Biochemist: A phenylalanine on a helix beside a beta sheet stands out at this site on the target, the xanthine dehydrogenase accessory factor from Gemmatimonadota.

The target is: MNEDLAVFTAAEQAAREGRQTVLATIVRCKGSTPRGMGSKMLVDPERGLTGTVGGGCGEAEVIEAAAEVIRTGEPRLLRINLTEDLFSWSPAVCGGVFDVFLERV

The starting 65-residue minibinder is: NIRVEIKAEKIREDGFNYLNLVATVFEDGNKVVEYVAVLPLLDGQEDMGEILARAFKESVEEILQ

This is the structural model for those sequences.
């Protein structure tokens, strides 16, 4: 919980300044993933990222989906499957599947 | 036959309010997977817990289609 303090602080600051941001939370993991359950990342279109859900892997997909969530306000569950990326299977870093819940905050 | 059951609990810890969400997926009556979210409830004027719980359940149902 305390490891998420920077993410929550950034979200609260953005809200106080009238900016809309997206909080991404890992809600399920399967296989070898760079981060575990409950990892959080804030996507702030103006200030960038705080925290991480993939240590670089799959984060572009999260950022792209976050733009739509900001536009619509509708939460979304995004499945990131790193096992189908043959180039990713060669490196030791990414190889699992994780599901990320996106919410506008 | 897929059925999703949602449980939600508000938790206060370390000066923050959280919503603990567990979506349990049953296939033909057997538990097959569990989704867990611990989401902050930032200062807001309305009870976001029910709204977030419903959104989480619906999102899980959608990804299982």

How do they meet?

Structural biologist: Every structure and binding effect here is computed, not measured. That phenylalanine, target F8, touches binder Y18 and P40. The binder's third strand pairs with the target's backbone at V27, and its helix covers target P75, L77 and F101. We compare each variant with the best so far, the reference.

Biochemist: Round one changes the binder from V to G at position 36 and I to A at position 63. V36 makes that backbone pairing and touches target M37; I63 rests on target L77 and R79. What happens?

Structural biologist: Predicted affinity falls sharply, and no reliable pose emerges. Glycine may loosen the strand while alanine removes packing, but their effects cannot be separated.

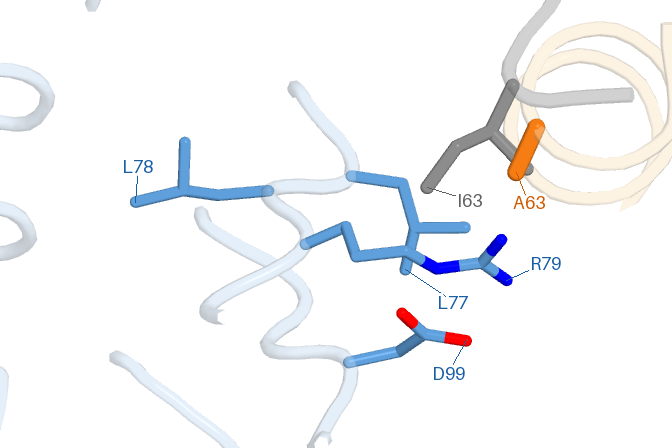
I to A at position 63, with the old side chain gray, the new one orange, and target L77, L78, R79 and D99 blue. Throughout, dashed lines are the polar contacts of just the one model drawn; the description keeps to bonds found in a majority of the models.

Biochemist: What about E to V at position 13, a first-strand residue with no stable target contact?

Structural biologist: Predicted affinity is about the same. Valine finds no partner either, which probably explains the indifference.

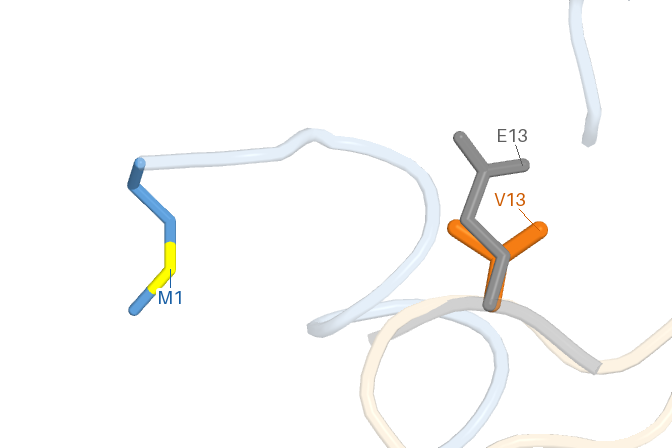
E to V at position 13, with target M1.

Biochemist: And A to E at position 37, where the third strand grazes target V27?

Structural biologist: That is strongly disfavored by the calculation, which cannot place the binder with confidence. A larger, charged side chain probably fits poorly against this nonpolar spot beside the paired strands.

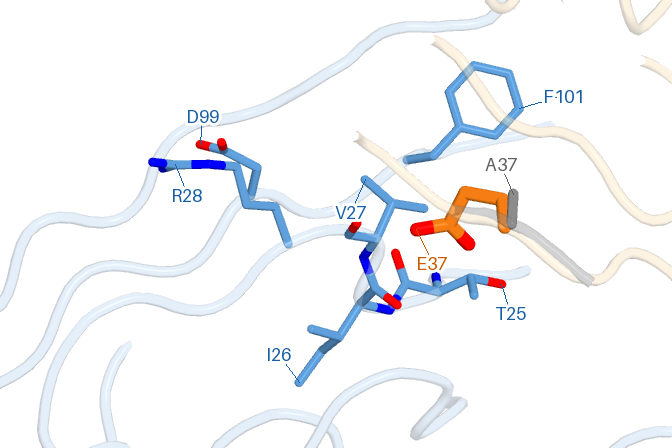
A to E at position 37, overlaid on the reference pose, with target T25, V27, D99 and F101.

Biochemist: Next is Y to K at position 18, in the second strand. The tyrosine lies against target F8.

Structural biologist: Predicted affinity rises greatly, and this becomes the reference. Lysine also lies against F8, so the contacts alone do not explain the gain. Its flexible hydrocarbon stem may fit better, or its charge may suit the acidic residues of that target helix.

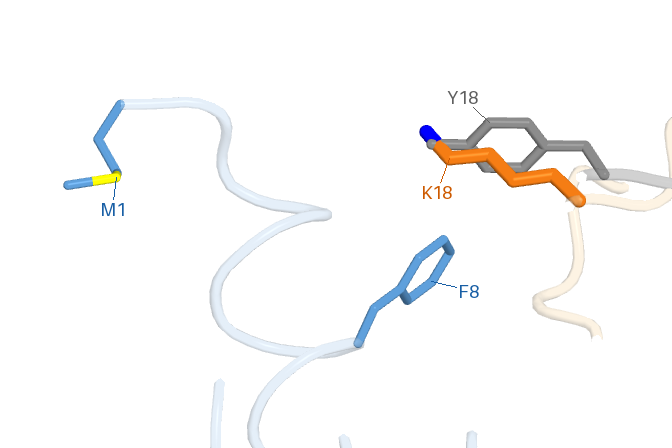
Y to K at position 18, with target M1 and F8.

Biochemist: In the binder's helix, A55 touches target P75. What does A to R at position 55 do?

Structural biologist: The variant is about as likely to bind, by the model. Arginine keeps P75 and forms a salt bridge with target E74, while binder L52 meets target F101. The cost of ordering and desolvating arginine may cancel the benefit.

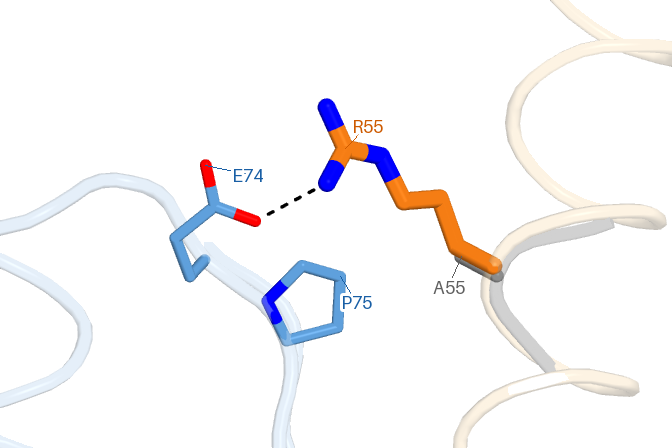
A to R at position 55, with target E74 and P75.

Biochemist: And L to P at position 52, a helical leucine just brushing target E103?

Structural biologist: Predicted affinity falls. Proline makes no lasting contact, and binder S59 leaves target L77, although binder F16 gains target T9. Lacking a backbone hydrogen-bond donor, proline may distort the helix.

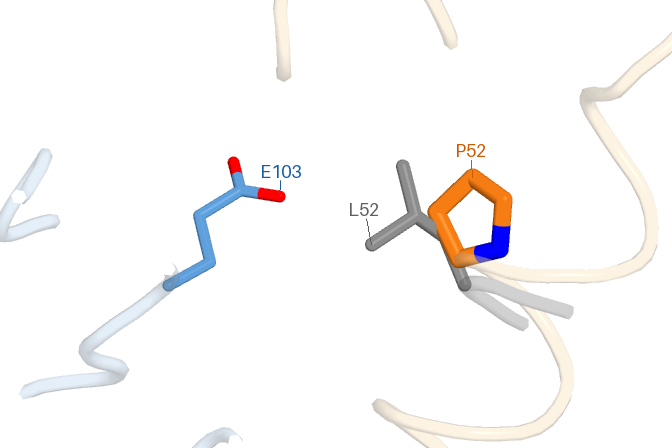
L to P at position 52, with target E103.

Biochemist: How does I to F at position 63 fare, where isoleucine covers target L77 and R79?

Structural biologist: The calculation has no real preference. Phenylalanine keeps both and adds target D99, and binder L39 gains target T25. However, binder Y35 loses its hydrogen bond to R79, and the helix loses contacts at A55 and S59, so gains and losses plausibly balance.

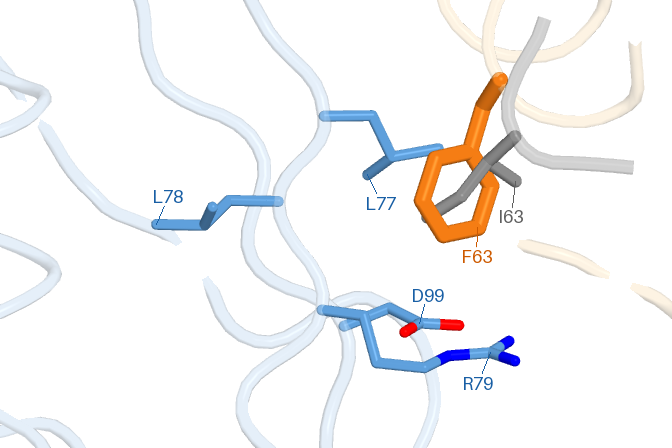
I to F at position 63, with target L77, R79 and D99.

Biochemist: What about K to G at position 18, replacing the lysine on target F8?

Structural biologist: The design is less likely to bind, by the model. Glycine has no stable contact there, suggesting that this position needs a side chain that reaches the ring. It may also make the strand too flexible.

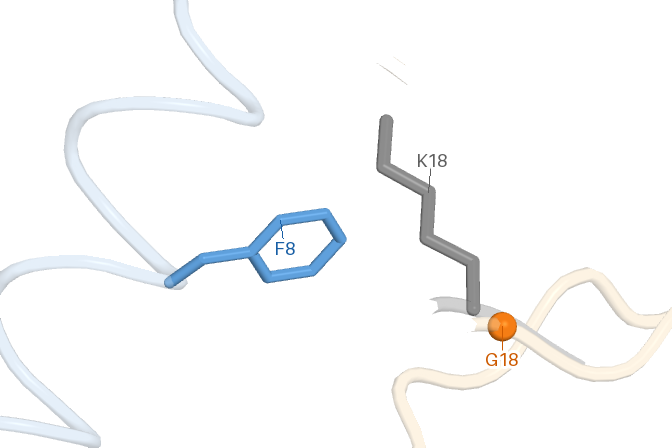
K to G at position 18, with target F8.

Biochemist: Binder D43 sits in a loop near target E12, another negative charge. What follows from D to A at position 43?

Structural biologist: Predicted affinity hardly moves. Alanine removes the like-charge pairing and makes no contact of its own, so the repulsion probably costs little.

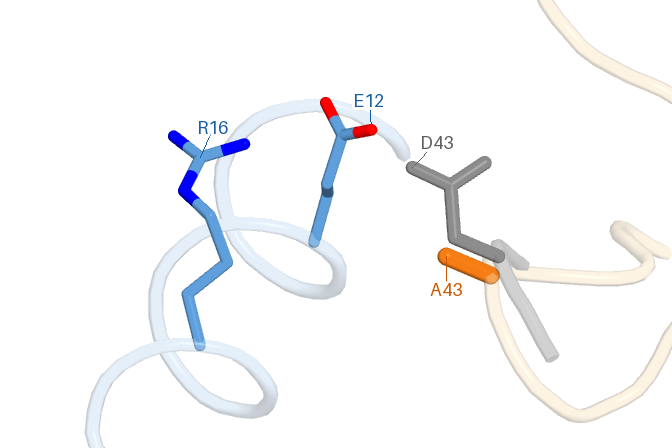
D to A at position 43, with target E12 and R16.

Biochemist: Then comes V to D at position 33, where the third strand leans on target R28.

Structural biologist: This mutation is favored by the calculation and joins K18 in the reference. Aspartate stays against R28 and adds a salt bridge to it. The likely advantage is a complementary charge on a residue already in place.

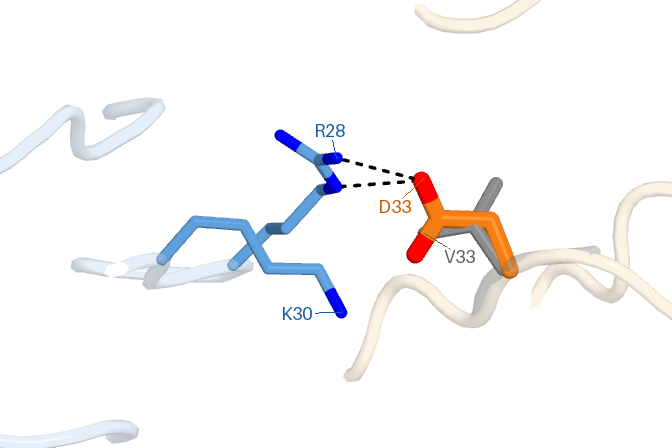
V to D at position 33, with target R28 and K30.

Biochemist: And A to K at position 55, the alanine on target P75?

Structural biologist: There is little change in predicted affinity. Like arginine, lysine retains P75 and pairs with target E74. That salt bridge seems to be worth little, perhaps because water competes for it.

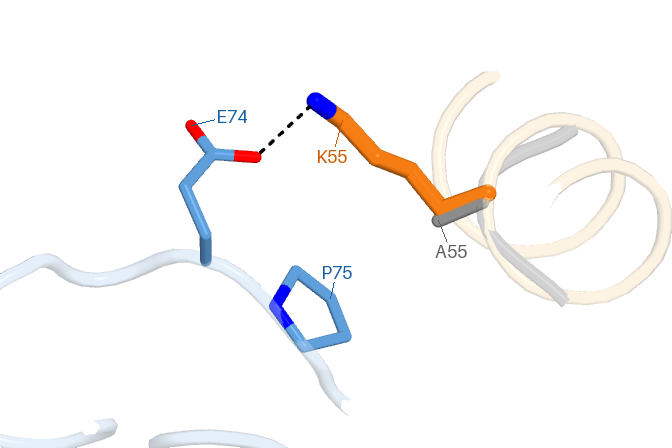
A to K at position 55, with target E74 and P75.

Biochemist: This round combines F to H at position 16 with L to I at position 42. F16 touches target L5, F8 and E12, and L42 touches target A11 and E12.

Structural biologist: The pair is disfavored by the calculation. Histidine keeps L5 and F8 and hydrogen-bonds to E12; isoleucine keeps E12 but loses A11. Poorer nonpolar coverage of the target helix may be responsible, through either mutation or both.

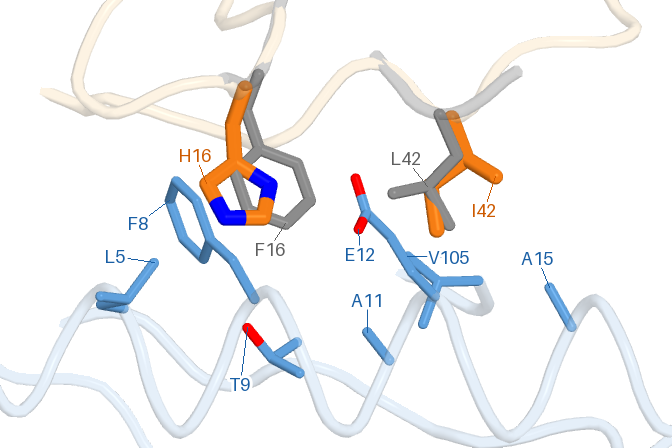
F to H at position 16 and L to I at position 42, with target L5, F8, A11 and E12.

Biochemist: What of A to K at position 37, the alanine in light contact with target V27?

Structural biologist: Predicted affinity falls. Lysine reaches target T25, V27 and F101 and forms a salt bridge with E103. But binder V38 loses its backbone hydrogen bond to target K40, and binder L39 leaves F101 and E103. With both charges disfavored here, bulk probably disturbs the strand's seating.

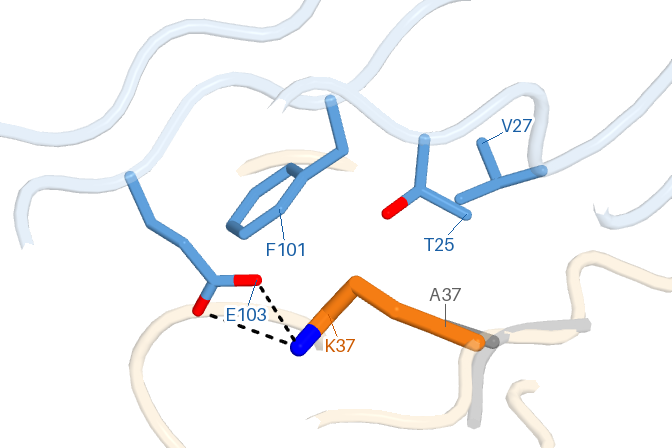
A to K at position 37, with target T25, V27, F101 and E103.

Biochemist: And L to M at position 42, in the loop against target A11 and E12?

Structural biologist: By the model, that design is less likely to bind. Methionine touches the same residues, while distant binder Y35 loses a hydrogen bond to target D99. Leucine's shape may fit better, but the local contacts offer no explanation.

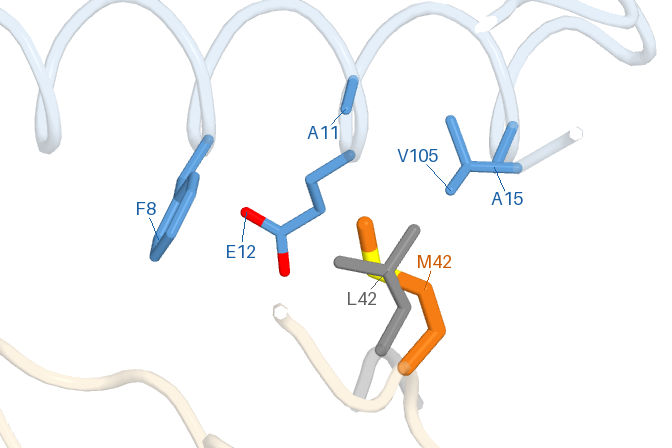
L to M at position 42, with target F8, A11 and E12.

Biochemist: Now take K to E at position 18 with L to E at position 42. The lysine contacts target F8, the leucine target A11 and E12.

Structural biologist: Predicted affinity falls steeply. Binder E18 only skims F8, E42 has no stable partner, and F16 loses target E12. Two carboxylates probably suit this partly nonpolar, acidic helix poorly, though neither can be blamed alone.

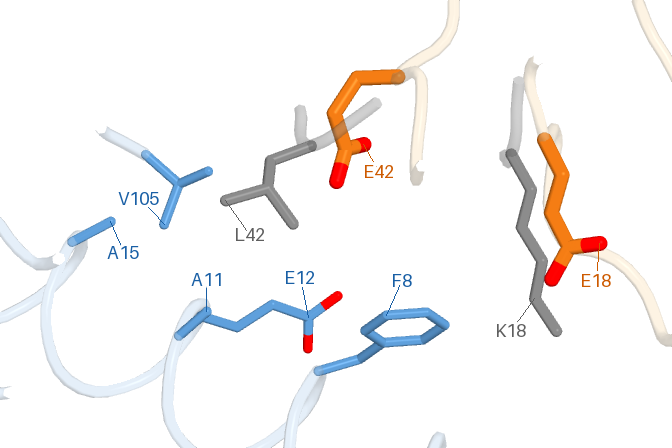
K to E at position 18 and L to E at position 42, with target F8, A11 and E12.

Biochemist: What about S to A at position 59, where the helix meets target L77 and F101?

Structural biologist: The calculation rates it about level with the reference. Alanine keeps F101 and loses L77, while binder L39 gains target T25. The hydroxyl appears dispensable.

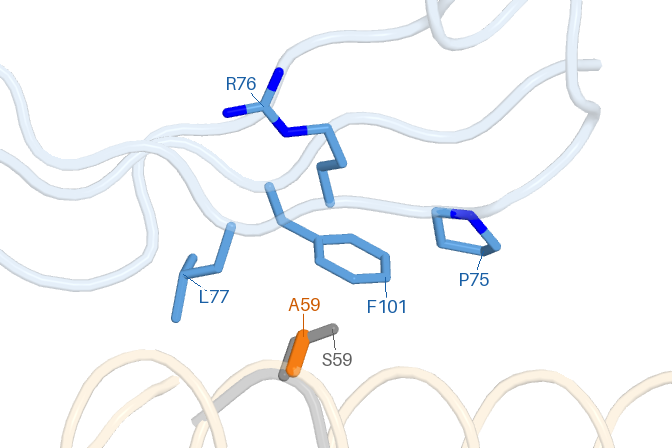
S to A at position 59, with target P75, L77 and F101.

Biochemist: Next are D to I at position 14 and I to K at position 63. D14 hydrogen-bonds from a loop to target N2, and I63 sits on target L77 and R79.

Structural biologist: Together they are disfavored by the calculation. The N2 bond disappears, as does the one between binder Y35 and target D99. Lysine keeps both neighbors but brings positive charge near R79. Lost bonds or repulsion could each contribute.

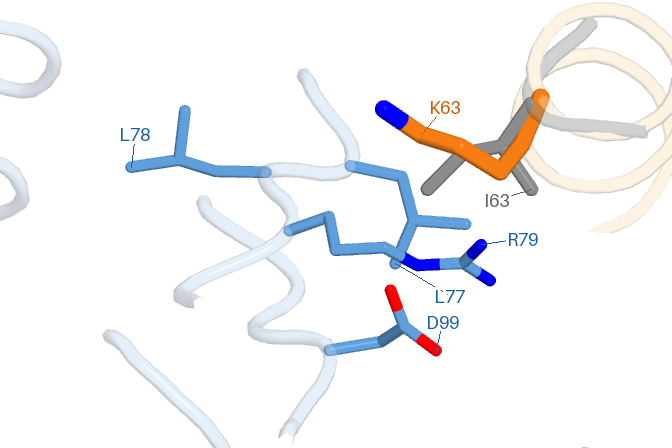
I to K at position 63, with target L77, R79 and D99.

Biochemist: And F to W at position 16, the second-strand ring on target L5, F8 and E12?

Structural biologist: Predicted affinity holds roughly steady. Tryptophan keeps those and adds target T9, but binder Y35 loses its bond to target D99 and binder S59 leaves target F101. A larger ring seems to fit without net benefit.

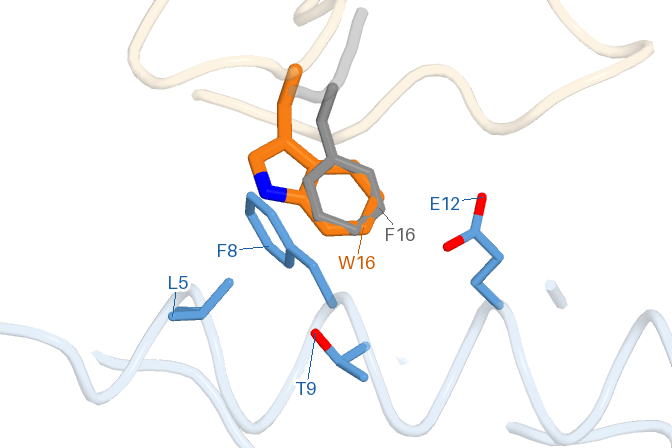
F to W at position 16, with target L5, F8, T9 and E12.

Biochemist: What about D to P at position 43 with L to K at position 52? D43 is near target E12, and L52 now rests on target F101.

Structural biologist: The variant is more likely to bind, by the model, and becomes the reference. Proline settles against E12, and lysine forms a salt bridge with target E103. A stiffer loop and the new charge pair may both help. Neither mutation is isolated, though the earlier alanine suggests that merely removing D43's charge is insufficient.

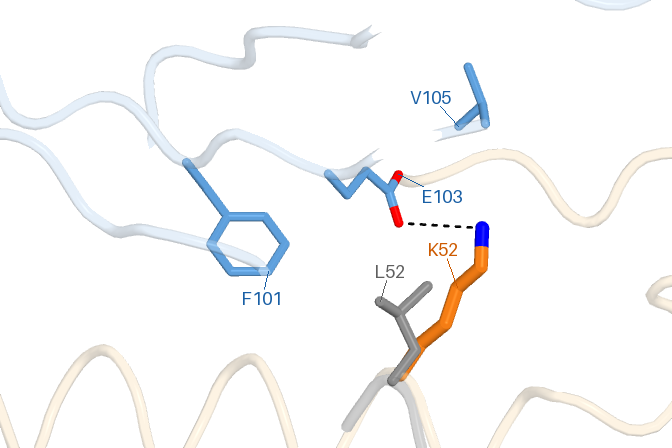
L to K at position 52, with target F101, E103 and V105.

Biochemist: Which design ranks highest overall?

Structural biologist: That one, carrying K18, D33, P43 and K52, with predicted affinity far above the start's: NIRVEIKAEKIREDGFNKLNLVATVFEDGNKVDEYVAVLPLLPGQEDMGEIKARAFKESVEEILQ

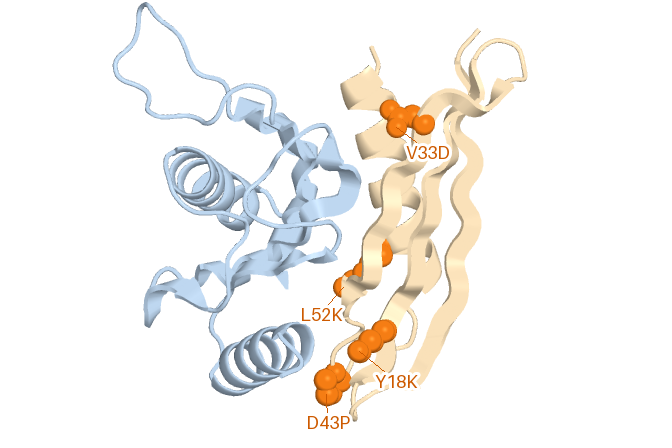
The final complex, with the target pale blue, the binder pale orange, and side chains that differ from the start as orange spheres.

Biochemist: So what does this target want from a binder?

Structural biologist: The predictions favor a closely seated strand, with binder V36 and V38 making backbone hydrogen bonds to target V27 and K40, and a small alanine between them. Binder Y35, L39, F56 and I63 cover the target sheet around V27, L77 and F101, though the first three are never varied.

Against the target's F8 helix, where binder P40 also sits, they favor a large aromatic at position 16, lysine at 18 and leucine at 42. Around the edges, they favor aspartate at 33 facing target R28, and lysine at 52 facing target E103 in combination with proline at 43. A salt bridge from position 55 adds little.

They disfavor large charged residues at 37, glycine or tyrosine at 18, methionine at 42 and proline at 52. As paired changes, they also argue against acids at 18 and 42, and against trimming the side chains at 36 and 63.